User: Here is the target, a Cof-type HAD-IIB family hydrolase from Eubacteriales: MIRLIASDLDGTLLQNGAQVLSPEIFKLIPALKKKGIHFIAASGRQYANLRRLFAPLQDEISYIAENGSLCVHEGKVVSSGQIDRGLANEIILDARHQPDCSLLYSSPKKCYVEKGNDRLYDHIKNHVRYNVEMVEDLTTLDALCLKVAICNFDGAHLSFDYFRGKYKDRIKIVTSGNIWFDFIAPNADKGMGLKAIAAHLGVLPDECMTFGDQYNDIEMLSFTPHSYAMANCAEGVERYAAHQTETVEEQLRMLL

And here is the starting 63-residue minibinder: MSVEEADRSNPKDYAEDLYLFYVYYKMSGDDEKAKEVYEILKKEFPDFVVNGMNLEDIAEKFR

Computed backbone of the complex, before any changes:
């Protein structure tokens, strides 16, 4: 019946500020796989960071990374929301001339920062803990562009209106924190990511089970009638799920 | 992935990978491999903490 499970992480599998997954998940995922039930981690996080969270099982699951901009099954990209490279380079060149803007270029395997931006590099490597590389020139990278992000450490609002005013009709621009805004593909979301992996596997929506707690989970929750909003979900999210649960683990146990 | 494939270049990431392998082996009943990984973690990262647990707390939790 259920063949595919997709779960959000932060606020869903990772509750109460947890740094690591509960020990039980490392037992449940293999047991589900033995029953022909595949697991998908669905998150806004970088793919490399997601792989680390699941380290001993990292090759046993699939990933909807970067909020659906990168979907990976069996080490192969089955869907991506890439940005037009000419537009990405235009934005990069523009940002170099703006005060206090630092650039992050996100690709499937790692993200990139330009040499001379040591503060941003340190922040990404040691605080965010993403796979990051310094390069001489972002405009010459061969890596697929999933996202260009701008950091202003004094506040994203100081730079946002300039870029929004110039680029809003050509690309999707979203704030992603107090110091960040992102240029992303307009059609990327976790529901699209689940649809892509399900189609690749020949799995129907009625054979999927989903878990989420936030507004970026709504499309994924809406994809299947077997959807669960976390008991502590953001206001209104529960309307897009058929069920509620205190934990993901309790529902996974019922499938065994 | 195996513990031998873990990236050693970032000490904090490596220590967390060792912890995750320890948990995985305990949960799958492989006490011999769990012990091997715990001893690496203890030797190389004696001050390791995760979710507020030090090495002694970790050993107690999964005893």
């Amino acid at each position: 019946m259920i063949r595919l499970i997709a779960s959000d992480l932060d606020g869903t599998l990772l509750q109460n500020g947890a740094q690591v997954l509960s020990p039980e998940i490392f037992k449940l995922i293999p047991a589900l796989k033995k029953k022909g039930i595949h697991f998908i981690a669905a998150s806004g996080r970088q793919y490399a960071n997601l792989r680390r969270l699941f380290a001993p099982l990292q090759d046993e699951i699939s990933y909807i990374a970067e909020n659906g901009s990168l979907c990976v099954h069996e080490g192969k990209v089955v869907s991506s929301g890439q940005i037009d490279r000419g537009l990405a380079n235009e934005i990069i060149l523009d940002a170099r001339h703006q005060p206090d803007c630092s650039l992050l270029y996100s690709s499937p395997k790692k993200c990139y920062v330009e040499k001379g931006n040591d503060r941003l590099y340190d922040h990404i490597k040691n605080h965010v803990r993403y796979n990051v590389e310094m390069v001489e020139d972002l405009t010459t990278l061969d890596a697929l562009c999933l996202k260009v992000a701008i950091c202003n450490f004094d506040g994203a609002h100081l730079s946002f209106d300039y870029f929004r005013g110039k680029y809003k009709d050509r690309i999707k621009i979203v704030t992603s924190g107090n110091i960040w805004f992102d240029f992303i593909a307009p059609n990327a979301d976790k529901g699209m990511g689940l649809k892509a992996i399900a189609a690749h596997l020949g799995v129907l929506p009625d054979e999927c089970m989903t878990f989420g707690d936030q507004y970026n989970d709504i499309e994924m929750l809406s994809f299947t009638p077997h959807s669960y909003a976390m008991a502590n979900c953001a206001e209104g999210v529960e309307r897009y799920a058929a069920h509620q649960t205190e934990t993901v683990e309790e529902q996974l146990r019922m499938l065994l | 992935m195996s513990v031998e494939e873990a990236d050693r270049s970032n000490p904090k990431d490596y220590a967390e990978d060792l912890y995750l392998f320890y948990v995985y082996y305990k949960m799958s009943g492989d006490d011999e491999k769990a012990k091997e990984v715990y001893e690496i973690l203890k030797k190389e990262f004696p001050d390791f903490v995760v979710n507020g647990m030090n090495l002694e707390d970790i050993a107690e939790k999964f005893r």

Where do they meet?

Expert: The binder's first helix lies across a hydrophobic patch formed by the target's V20, P23, F26, P56 and L57. Near the start of that helix, binder D13 forms salt bridges with target R52 and R129, and binder E16 also pairs with R129. A binder loop meets target Q19. Every structure and binding outcome here is a computed prediction, and nothing has been measured.

User: What happens with K12A and D17E?

Expert: The variant is predicted to bind better and becomes the parent, the design that further edits build on. Binder K12 holds a positive charge close to target R129. Alanine removes that likely repulsion, and its backbone hydrogen-bonds to the arginine. The longer E17 rests against target A55, which D17 only grazes. Either edit could be responsible.

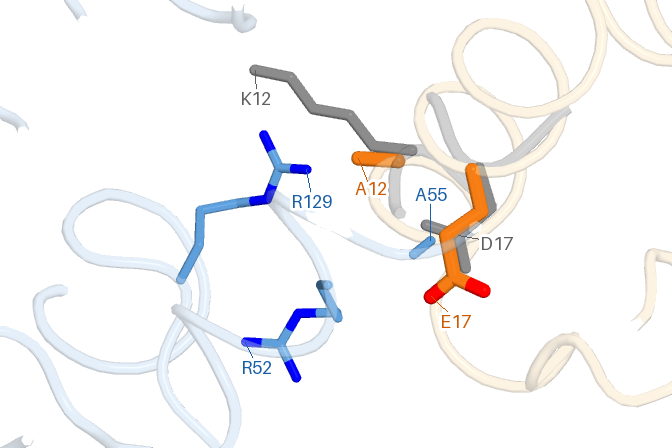
Binder edits K12A and D17E beside target R52, A55 and R129, with old side chains gray, new ones orange and target residues blue. Only one of the repeated predictions is pictured each time, with dashes for its possible hydrogen bonds; the text goes by what most predictions agree on, which may be fewer bonds.

User: How about N10D, D13E and L20P?

Expert: They bring a large predicted loss. D10 gains a salt bridge to target K125, but E13 keeps the bridge to target R52 while losing R129. Proline at binder position 20 gives up target V20 and L53. It also lacks the backbone NH that a helix needs, making it a likely culprit.

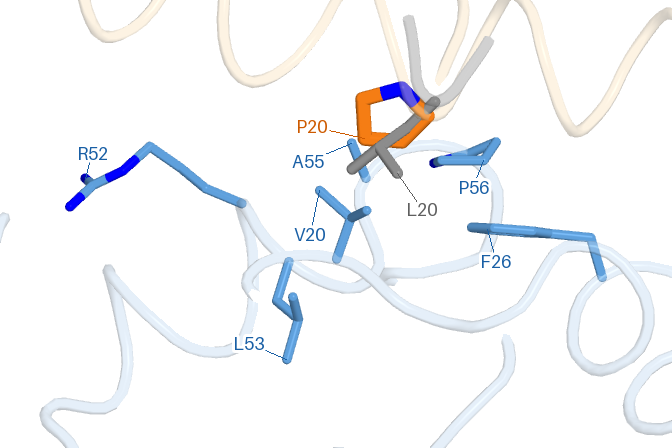
L20P among target V20, F26, L53, A55 and P56.

User: And M1K with Y24E?

Expert: That pair is computed to be strongly unfavorable, with no reliable placement of the binder. In the parent, M1 touches target Q58, and Y24 lies against target F26, P56 and L57. Putting a charge on that hydrophobic surface is probably the greater problem.

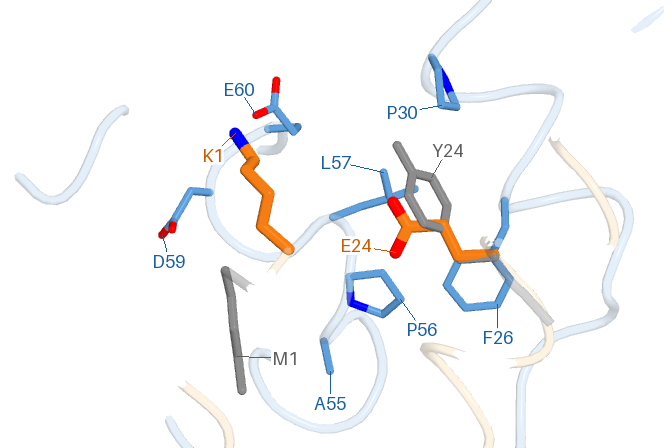
Y24E and M1K laid onto the parent's pose, with target F26, P56 and L57.

User: What do D13E, E16P and L20V do?

Expert: They are predicted to diminish binding sharply, and the docking becomes uncertain. Proline removes the acid that pairs with target R129 and probably distorts the helix. Valine is shorter than leucine and less suited to helices, while D13E lengthens the other partner of R129. All three could contribute.

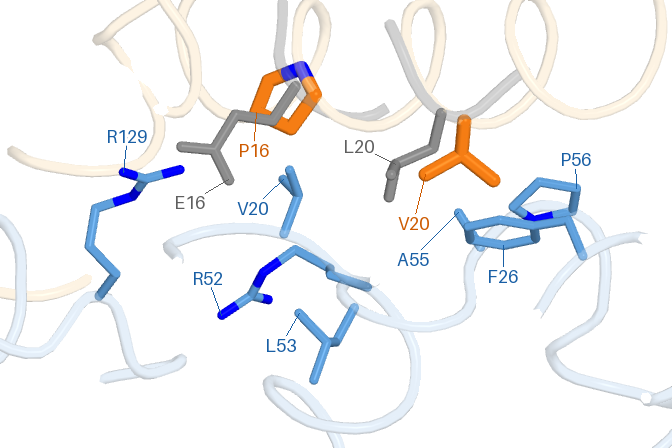
L20V and E16P overlaid on the parent's pose, near target V20, F26 and R129.

User: What about Y19W and M27E?

Expert: This variant is predicted to bind far worse. W19 still touches target V20, as the tyrosine does. E27 stays against target P23 but loses methionine's contact with K27 and forms no salt bridge to it. Nonpolar character may matter at binder position 27, though so modest a change in contacts doesn't explain the size of the loss.

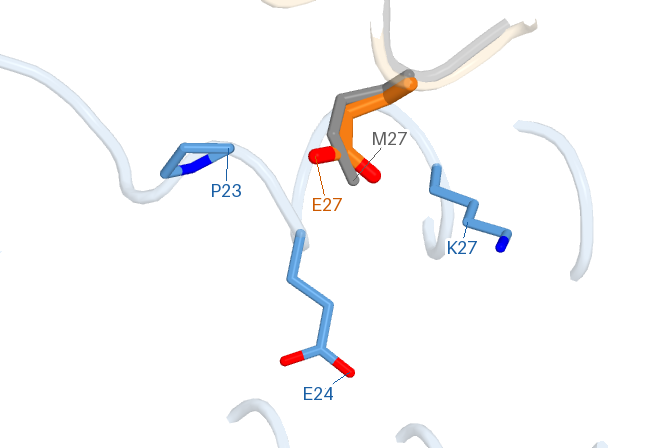
M27E beside target P23, E24 and K27.

User: How do L20N, I40L and N51D fare?

Expert: They give a predicted gain, and this is the new parent. Binder L20 sits among target V20, F26, L53 and P56. Asparagine keeps F26 and hydrogen-bonds to the target backbone at R52, L53 and A55, so its polar amide has partners. D51 keeps a hydrogen bond to the backbone of target Q19 and lies closer against that residue, and binder E16 now bonds to Q19 too. Binder position 40 stays off the interface. No single edit can be credited.

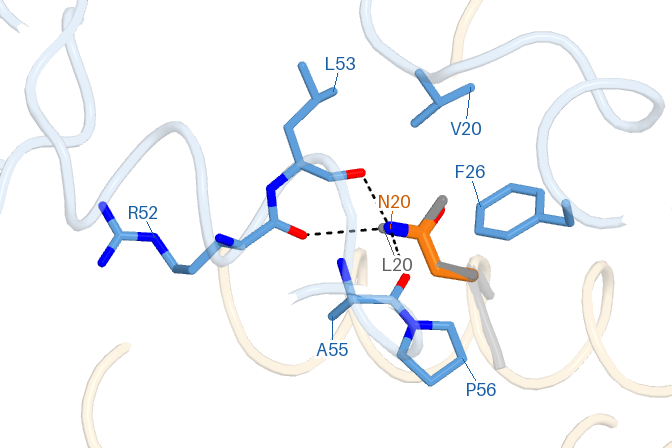
L20N with target F26, R52, L53 and A55.

User: What of A6I and K61Y?

Expert: The pair is computed to be favorable and is carried forward in the parent. Binder position 6 has no lasting target contact, and position 61 only brushes target P23 with either side chain. Binder E17 regains a contact with target A55 that the previous parent lacks, but the contacts say little about why this variant wins.

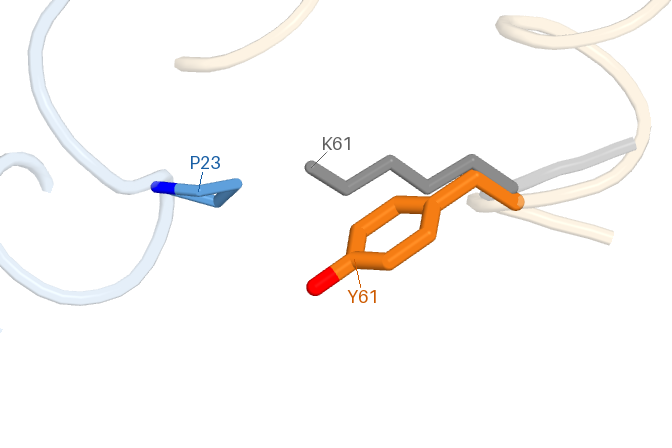
K61Y near target P23.

User: Do A12E and E16Q change anything?

Expert: Predicted binding is about the same, so the parent stays. E12 gains a salt bridge to target R129, while Q16 trades its own for a hydrogen bond. Q16 also loses target Q19 and touches V20. These shifts may offset one another.

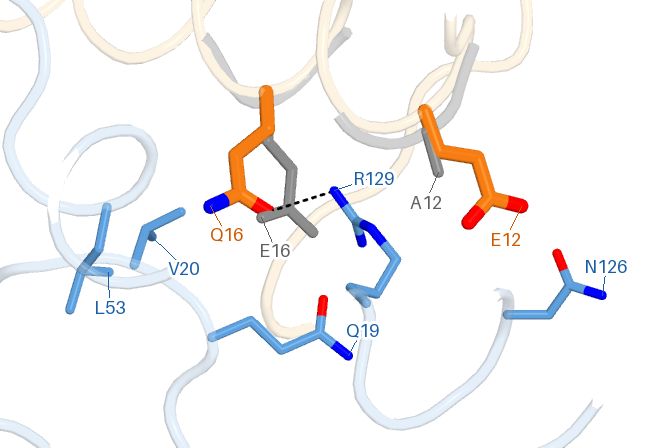
A12E and E16Q with target Q19, V20 and R129.

User: And E17S with N20L?

Expert: There is no clear predicted gain or loss. Serine largely gives up E17's contacts with target R52 and A55. Leucine exchanges asparagine's backbone hydrogen bonds for nonpolar contact with target V20, L53 and P56, which suggests this pocket can be satisfied either way.

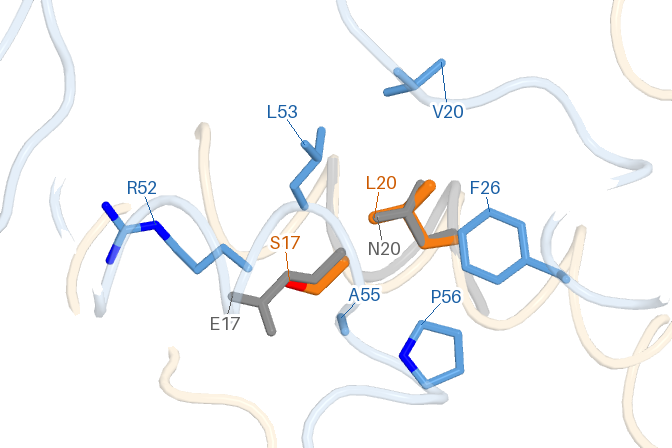
N20L and E17S among target V20, F26, R52, A55 and P56.

User: What comes of A12Y and Y24F?

Expert: They are computed to be neutral. Y12 keeps the backbone hydrogen bond to target R129, which needs no particular side chain. F24 covers target F26, P56 and L57 just as tyrosine does, so the hydroxyl appears dispensable.

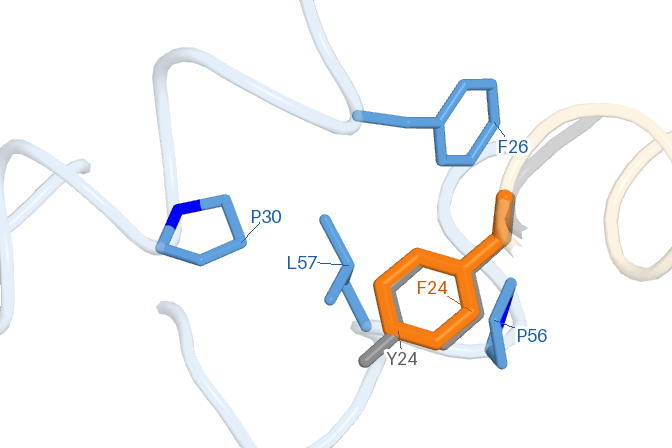
Y24F against target F26, P56 and L57.

User: How about N20Y and D51N?

Expert: A large predicted loss follows. Y20 touches target V20, F26, R52, L53 and P56 but loses asparagine's hydrogen bonds, and its ring may be too bulky for the pocket. N51 still bonds to target Q19 but loses contact with A18 and the bond to V20's backbone. Earlier parents manage with N51, so tyrosine is the likelier cause.

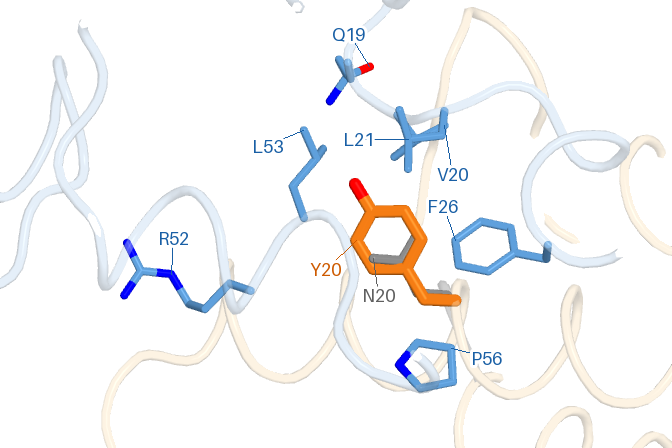
N20Y among target V20, F26, R52, L53 and P56.

User: What about M1S and A12E?

Expert: The variant is predicted to bind about as well as the parent. S1 replaces a contact with target Q58 by a hydrogen bond to the backbone of P56. E12 keeps its backbone bond to target R129 but forms no salt bridge here, with binder E16 still present.

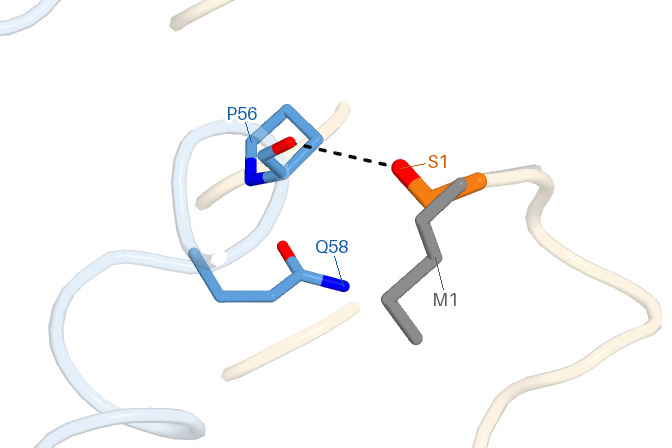
M1S near target P56 and Q58.

User: And E17L, N20D and Y24K?

Expert: Together they are computed to be highly unfavorable, leaving no dependable binding arrangement. L17 removes an acid near target R52. Aspartate at binder position 20 cannot donate hydrogen bonds to the target backbone as asparagine can, and K24 replaces the ring over target F26, P56 and L57. Poorly accommodated charges are a plausible explanation.

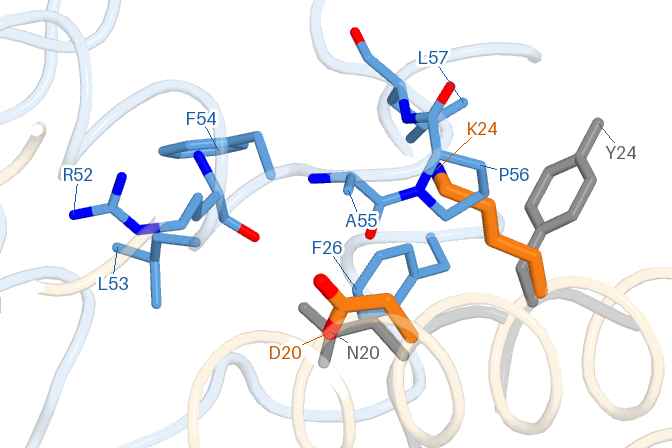
N20D and Y24K laid onto the parent's pose, with target F26, R52, L53, P56 and L57.

User: What do E16Q and Y61I do?

Expert: They leave predicted binding essentially unchanged. Q16 hydrogen-bonds to target R129 and the backbone of Q19 and touches V20, apparently making up for the salt bridge. I61 loses only a glancing contact with target P23.

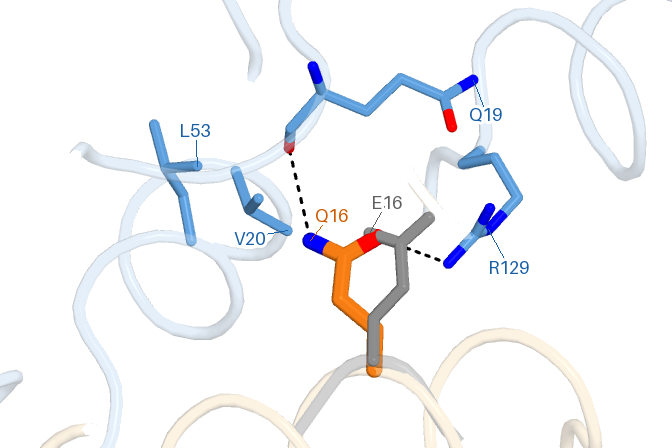
E16Q with target Q19, V20 and R129.

User: How do Y19V and M27Q fare?

Expert: They are predicted to diminish binding, and the binder shifts on the target. Position 19 moves from target V20 to P23, and position 27 leaves P23 for P30 while keeping K27. Binder A12 loses target R129, though D7 picks up a salt bridge to it. The original side chains may help hold the helix in place.

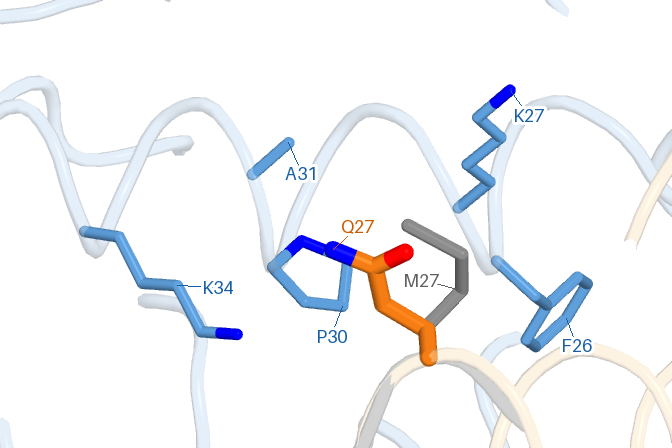
M27Q near target K27 and P30, with the old binder laid onto the new pose.

User: And N20L with L40K?

Expert: The predicted result is level with the parent. Leucine again swaps backbone hydrogen bonds for nonpolar contact with target V20, L53 and P56, and K40 stays clear of the target. This suggests that L20N alone does not account for the earlier predicted gain.

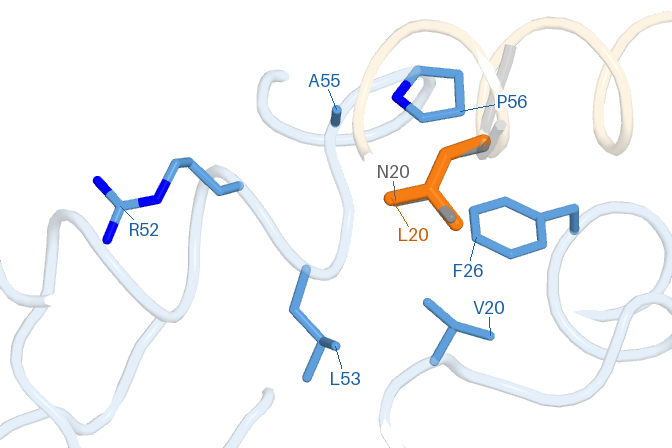
N20L among target V20, F26, L53 and P56.

User: Which design is best overall?

Expert: The one carrying A6I, K12A, D17E, L20N, I40L, N51D and K61Y. It has a confidently modelled interface and is predicted to bind far better than the start.

Its sequence is: MSVEEIDRSNPADYAEELYNFYVYYKMSGDDEKAKEVYELLKKEFPDFVVDGMNLEDIAEYFR

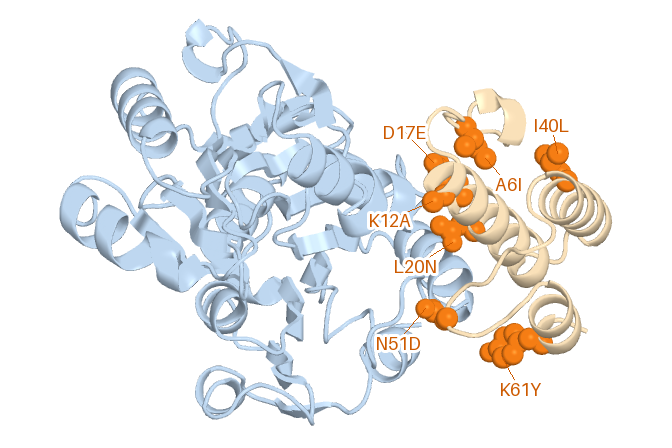
The whole final complex, with the target pale blue, the binder pale orange and the side chains that differ from the start as orange spheres.

User: So what does this target want from a binder?

Expert: With the caveat that edits always come in groups, the predictions favor an unbroken helix across the hydrophobic patch. That helix carries tyrosine or phenylalanine at position 24, over target F26, P56 and L57, with Y19 against target V20 and M27 against target P23 and K27. Position 20 takes asparagine, which bonds to the target backbone, or leucine, which fills the pocket.

Toward target R52 and R129, the predictions favor binder D13, glutamate or glutamine at 16, and an uncharged or acidic residue at 12. The binder's loop holds the backbone of target Q19 through position 51, with aspartate in the best design.

The features to avoid are those seen in variants with predicted losses: proline in the helix, charges at 20, 24 or 27, tyrosine or valine at 20, glutamate at 13, and replacing Y19 and M27 together.